Engineer: The surface this binder covers is mostly helical, with aromatic side chains, threonines and several acidic residues. It belongs to a DUF7674 domain-containing protein, and the binder is a 63-residue minibinder.

Target: MSTPTWWSELLGASQVLAESDREEVREWRNKPDGEDLVVPTERDEDDVPPLTARLGLLAGAFCKNVPAMPSEERRRVLGVLERIMATESHEDRTAVGTGFLEPLLMAWDEGFDLRLIWGELGRESRSFCLALNEFWGVESPDWMRGE

Starting binder: NEEETEEGSSSKKKRRRDREKLLEEFAKEVIEESEEELPEEEIADKAQLKLFDKFWEFPQKKN

The two are predicted to dock like this:
């Protein structure tokens, strides 16, 4: 899975996310079982973790940092996600949906206060989260349904 | 102020268990479909994408 064209837009929205991705990519490239002192022949931009794994790590970093994150930065990140959900291909929408939005709901299941950012999610992102709750048989609370 | 009900907490724990079970089933499919051994990370990624093919077949409330 190659890096999508919107990847730099997403990382550009938040230094916290950009730093998290850089560290993950660095650890991925330094895995000792891959190469014994041999320079990777195809290491360039394709030597990265799978896209959904990168997105999932970003979602975790996002949730962890929401309480201290400036609201403008929060809205930038969520705005990029909304643009992708609204205007990009089915493949890209699927990646963001399962790689970032689904982890937000999983974090909610574990105690993350999703209310902090629910109103800042766009219509397509919120609709996707509601559909995911229905798919898994989890009741959406009134504050999710009110918008 | 909202106290999570027993039913609500049970549904969320069930979501996690059901998702894990379904991902394990898809991971087996990915392994069986592959002619080569894949890294665990790639197997997991492909399994997650297979799960979402199933999600997209689920009726959506968008009309």
């Amino acid at each position: 899975m190659s890096t999508p064209t919107w990847w730099s837009e997403l990382l550009g929205a938040s230094q916290v996310l950009a730093e998290s991705d850089r560290e993950e990519v660095r650890e991925w490239r330094n895995k000792p079982d891959g190469e014994d002192l041999v320079v990777p022949t195809e290491r360039d931009e394709d030597d990265v973790p799978p896209l959904t794994a990168r997105l999932g790590l970003l979602a975790g970093a996002f949730c962890k940092n929401v309480p201290a994150m400036p609201s403008e930065e929060r809205r930038r990140v969520l705005g990029v996600l909304e643009r992708i959900m609204a205007t990009e291909s089915h493949e890209d929408r699927t990646a963001v949906g399962t790689g970032f939005l689904e982890p937000l709901l999983m974090a909610w299941d574990e105690g993350f206060d999703l209310r902090l950012i629910w109103g800042e999610l766009g219509r397509e992102s919120r609709s996707f989260c509601l559909a995911l709750n229905e798919f898994w048989g989890v009741e959406s609370p009134d504050w999710m349904r009110g918008e | 102020n909202e106290e999570e009900t027993e039913e609500g907490s049970s549904s969320k724990k069930k979501r996690r268990r059901d998702r894990e079970k379904l991902l394990e089933e898809f991971a087996k499919e990915v392994i069986e479909e592959s002619e080569e051994e894949l890294p665990e990370e790639e197997i997991a990624d492909k399994a997650q994408l297979k799960l979402f093919d199933k999600f997209w077949e689920f009726p959506q409330k968008k009309n």

Analyst: The binder meets that surface with two helices. All structures and effects on binding here are computed, not measured.

Engineer: R15Y changes an arginine in binder helix 1 that lies against target M106, W136 and V138, forms a salt bridge with D109 and hydrogen-bonds to N133. Is predicted binding stronger or weaker?

Analyst: Weaker, so the start remains the running best. Tyrosine keeps the packing and hydrogen-bonds to target E102, but that probably cannot repay the lost links to D109 and N133.

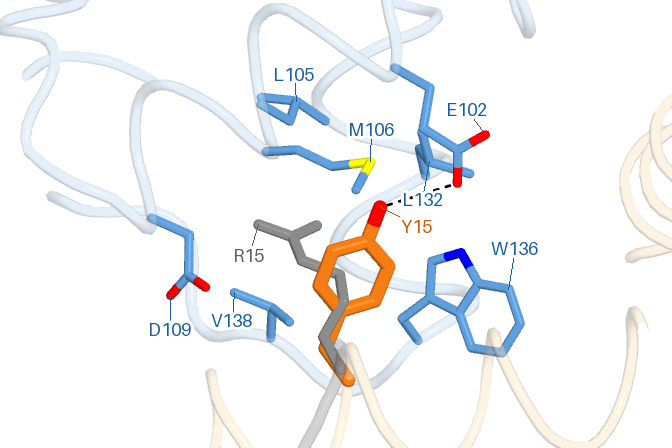
R15Y near target E102, M106, D109 and W136, with the old side chain gray, the new one orange and target residues blue. Here and below, any dashes link polar atoms that lie close in one sampled model; the description keeps to bonds found in a majority of the models.

Engineer: Binder R19, in helix 1, touches target M106 and W136 and pairs with E102. Does R19E improve predicted binding?

Analyst: No, it is predicted to bind worse, and R19 stays. Glutamate still touches W136, but M106 is lost, as is packing by binder E41 and D45 around target W28 and P50. Replacing attraction to E102 with repulsion is a likely cause.

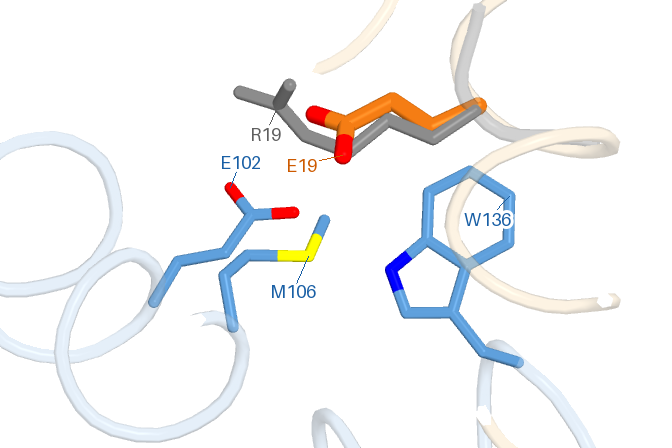
R19E beside target E102, M106 and W136.

Engineer: In helix 2, binder E41 rests on target W28 and P50 and forms a salt bridge with K31. How would you classify the effect of E41Y?

Analyst: Modelled binding is essentially unchanged, so E41 stays. Tyrosine keeps both packing partners without the salt bridge. Either that bridge contributes little or the ring makes up for it.

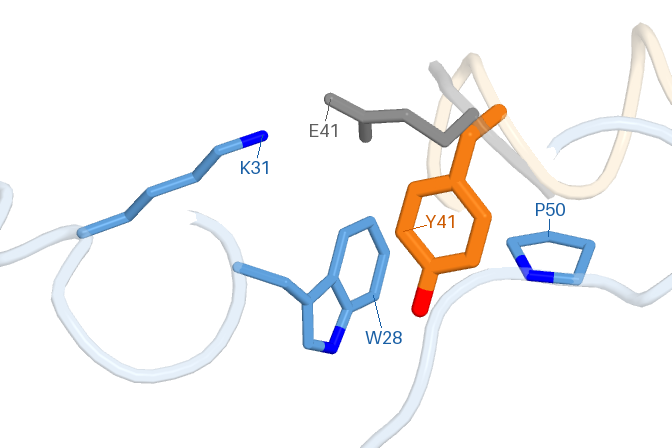
E41Y beside target W28, K31 and P50.

Engineer: L22Y replaces a leucine in binder helix 1 that touches target W136. Stronger or weaker?

Analyst: Stronger in the prediction, and this mutant becomes the running best. Tyrosine also lies against W136, and binder S11 now reaches target V138. An aromatic ring may fit the tryptophan better and subtly reseat the helix.

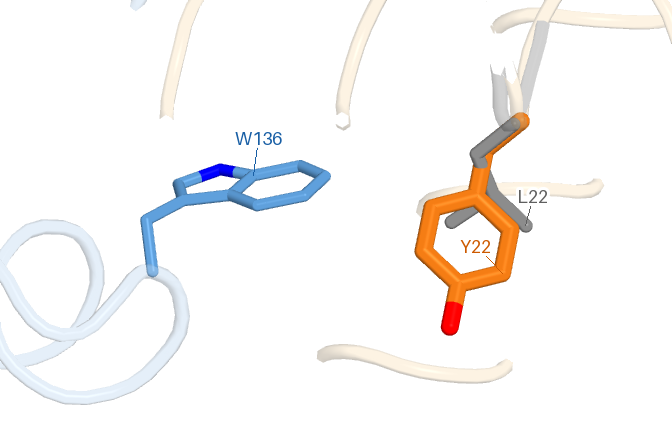
L22Y beside target W136.

Engineer: With Y22 in place, does R19H help? The binder's arginine still meets target M106 and W136 and pairs with E102.

Analyst: No, predicted binding is far worse, and the mutation is dropped. Histidine touches W136 and hydrogen-bonds to E102, but loses the salt bridge and M106. Since a mostly neutral residue suffers as well as glutamate, arginine's positive charge and reach both seem valuable.

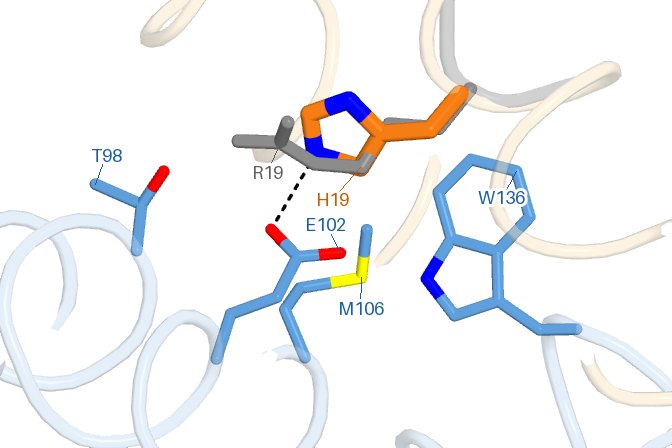
R19H beside target T98, E102, M106 and W136.

Engineer: P39E alters a binder loop residue with no lasting hold on the target. Is binding increased, decreased or unchanged?

Analyst: About unchanged, as computed, so proline stays. Glutamate finds no stable partner either. Binder E41 loses its salt bridge to target K31, and binder D45 its packing against target T52, suggesting neither interaction is decisive.

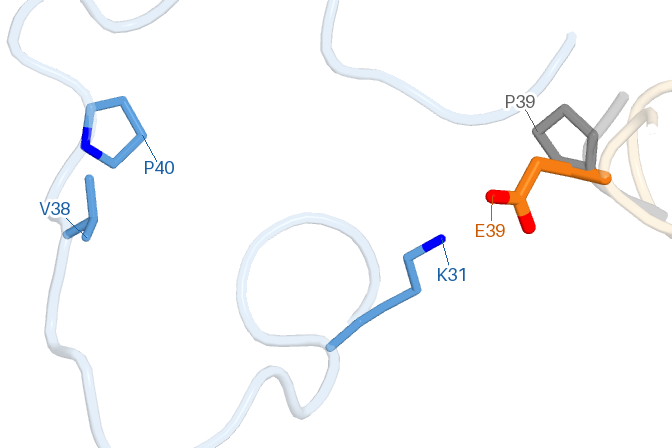
P39E with target K31, V38 and P40.

Engineer: Binder D18, in helix 1, sits against target W136. Which word fits D18A, stronger or weaker?

Analyst: Weaker, by a large predicted margin, so D18 is retained. Alanine still touches W136. Binder K12 leaves target W108 and binder E41 loses its bridge to target K31, while binder W56 gains packing on target T94. These shifts don't readily explain so large a drop.

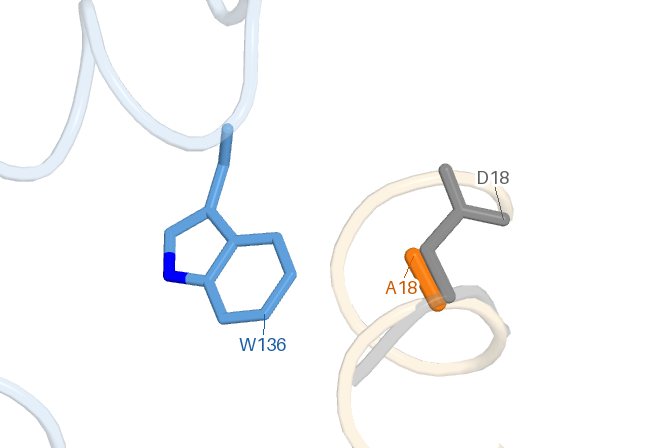
D18A beside target W136.

Engineer: Binder P59, in helix 2, makes no consistent contact with the target. Does P59H make it bind better?

Analyst: Yes, predicted binding goes up, and the running best is now L22Y/P59H. Histidine only grazes target A131, but binder K62 gains a salt bridge with target E134. Binder D45 and F52 lose packing against target T52 and E102, respectively. Removing proline's backbone constraint may let the binder's tail settle toward E134.

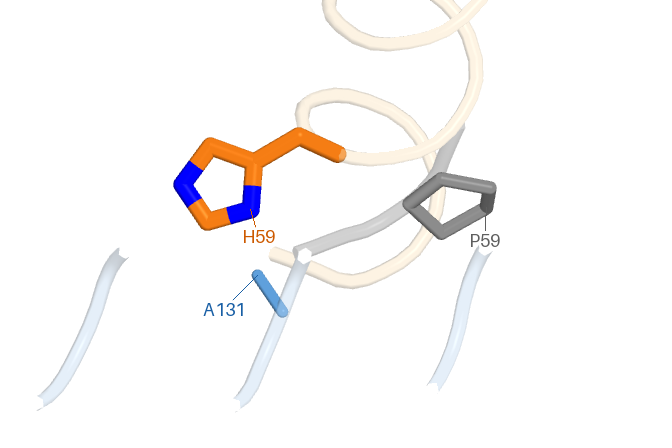
P59H beside target A131.

Engineer: Next door in helix 2, binder F58 lies against target E134 and F135. How do you classify F58W?

Analyst: Computed binding is increased, making L22Y/P59H/F58W the running best. Tryptophan has the same partners, and its broader ring probably covers them more fully. The gain comes despite lost packing between binder R19 and target M106, binder Q48 and target T98, and binder F52 and target G97.

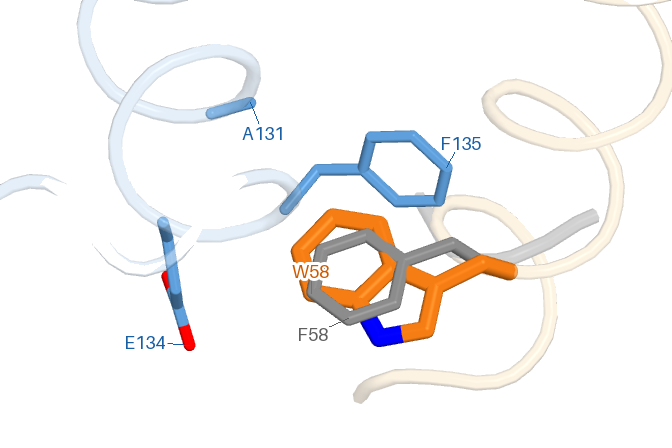
F58W beside target A131, E134 and F135.

Engineer: K12W replaces a lysine in binder helix 1 that runs along target W108 and D109. Stronger or weaker?

Analyst: Predicted to be weaker, so lysine stays. Tryptophan keeps D109 but misses W108. Binder R19, Q48 and F52 gain some packing, while binder K54 leaves target F135. A flexible, positive side chain probably suits this acidic edge better than a bulky ring.

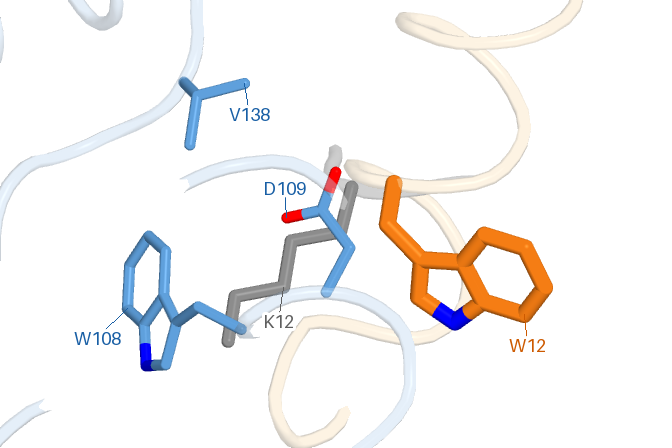
K12W beside target W108, D109 and V138.

Engineer: Binder K14, also in helix 1, has no regular partner on the target. Is K14R an improvement?

Analyst: No, expected binding stays about the same, and the running best stands. Arginine doesn't engage the target either, so a swap that preserves charge presumably changes little.

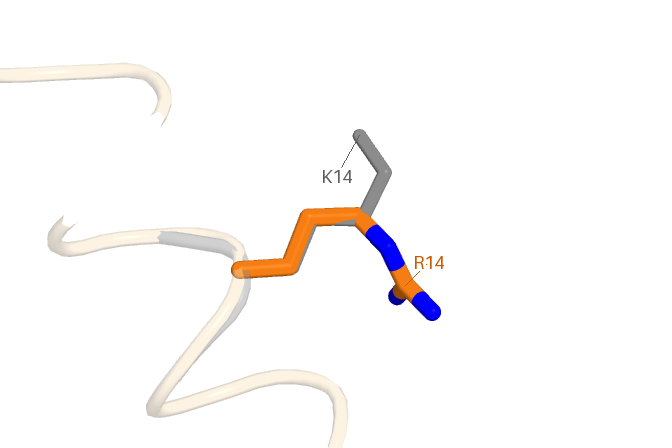
K14R, with no target residue near enough to be drawn.

Engineer: Binder F55, in helix 2, nestles among target F128, A131, L132 and F135. Does F55L leave binding increased, decreased or unchanged?

Analyst: Sharply decreased in the prediction, so F55 stays. Leucine loses A131 and keeps the others. Binder R19, Q48 and L49 pick up packing elsewhere without rescuing it. This hydrophobic patch seems to need the size and flat face of the aromatic ring.

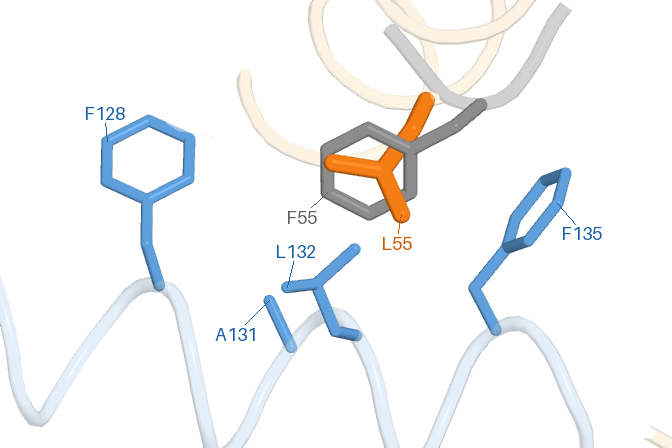
F55L among target F128, A131, L132 and F135.

Engineer: Binder Q48, in helix 2, hydrogen-bonds to both the backbone and side chain of target T98. Is Q48K stronger or weaker?

Analyst: Neither; the predictions are about equal, and glutamine is kept. Lysine gives up both bonds and merely brushes target T52, A53 and T98. Those bonds may bring little net benefit, since polar groups must shed water to form them.

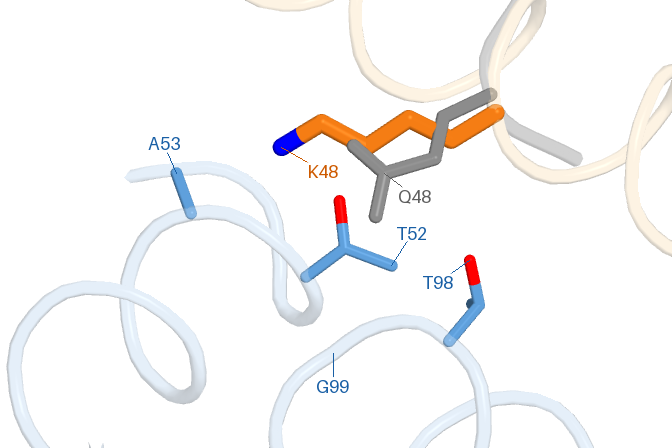
Q48K beside target T52, A53, T98 and G99.

Engineer: Binder L49, in the same helix, only skims target T52, T94 and T98. Does L49Y bind better?

Analyst: No, modelled binding is much the same, so it isn't carried forward. Tyrosine does settle against T52 and T94, but covering these small, partly polar side chains may earn little.

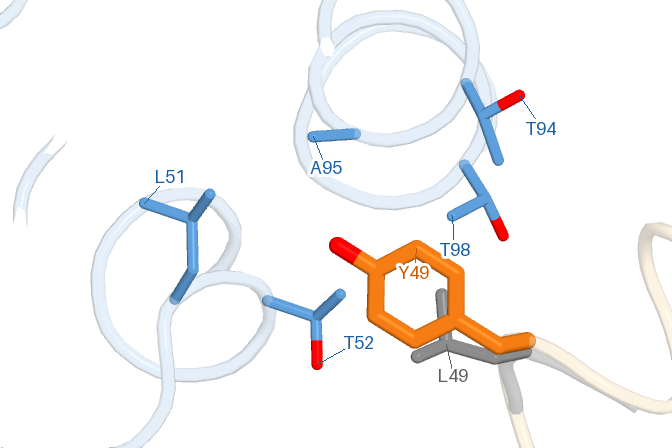
L49Y beside target T52, T94 and T98.

Engineer: In the running best, binder R19 touches target W136 and pairs with E102, without packing on M106. How would you classify R19E in this setting?

Analyst: Predicted binding is greatly decreased, and arginine stays. Glutamate keeps W136 but again puts negative charge beside E102. Binder F52 regains target G97 and E102, and binder W56 hydrogen-bonds to target T94, without making up the loss. With M106 already out of play, the charge pairing looks like the main issue.

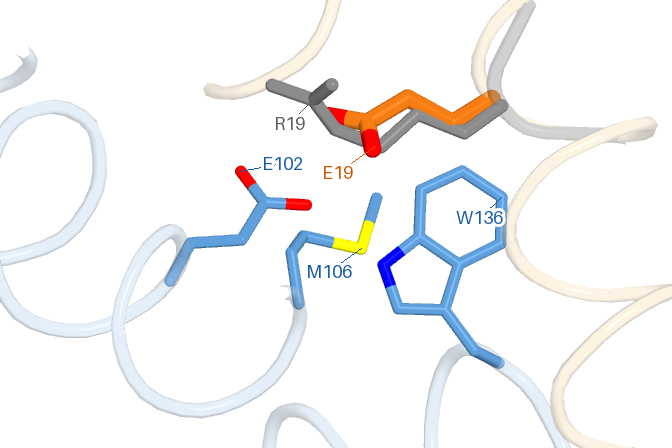
R19E with target E102, M106 and W136.

Engineer: K54V changes a lysine in binder helix 2 that leans on target F135. Stronger or weaker?

Analyst: Neither; computed binding is about equal, so K54 remains. Valine also meets F135, which suggests that a little hydrocarbon surface suffices here, with or without a charge.

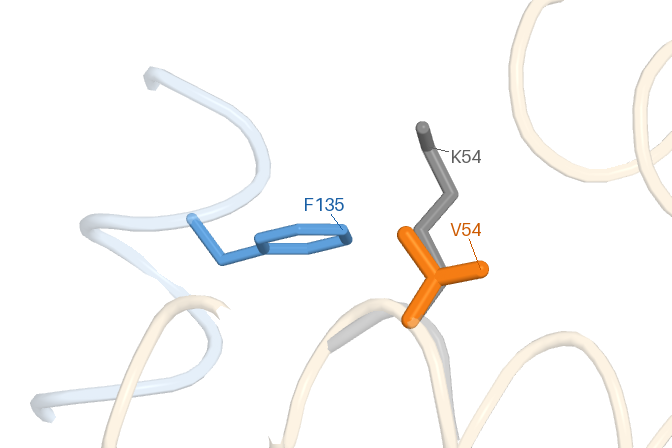
K54V beside target F135.

Engineer: Which design comes out best overall?

Analyst: L22Y/F58W/P59H. It is predicted to bind far better than the start, and its interface is modelled with confidence.

Its sequence: NEEETEEGSSSKKKRRRDREKYLEEFAKEVIEESEEELPEEEIADKAQLKLFDKFWEWHQKKN

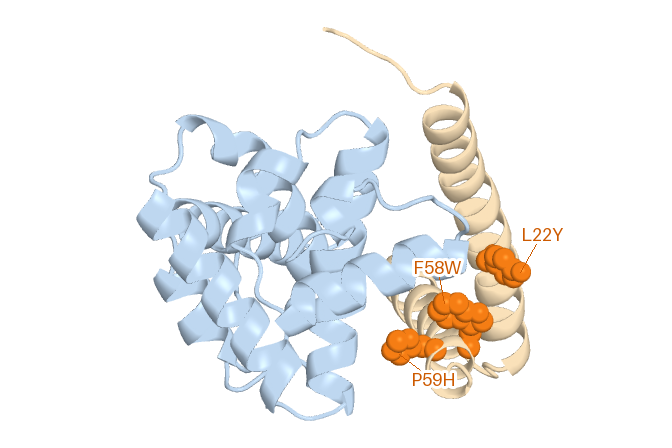
The whole final complex, with the target pale blue, the binder pale orange and the side chains of L22Y/F58W/P59H as orange spheres.

Engineer: So what does this target want from a binder?

Analyst: The predictions favor aromatic side chains against the target helix that carries F128, F135 and W136. That means phenylalanine over leucine at binder position 55, tryptophan at 58 and tyrosine at 22. Binder L51 and F52 also lie against this helix, though no mutant tests them. Histidine is favored over proline at 59, possibly because it lets binder K62 reach target E134.

They also favor long, positive side chains in binder helix 1 facing the target's acidic residues: R19 for E102, and R15 and K12 for D109. Binder D18 is worth keeping, although its contacts don't show why.

The changes to avoid, by these predictions, are glutamate or histidine at binder position 19, trading the positive charge for tryptophan at 12 or tyrosine at 15, and shrinking 18 or 55. Binder positions 14, 39, 41, 48, 49 and 54 each tolerate the one substitution tried without a clear gain, so an extra ring is not expected to help everywhere. Its best predicted use is against the target's own F135 and W136.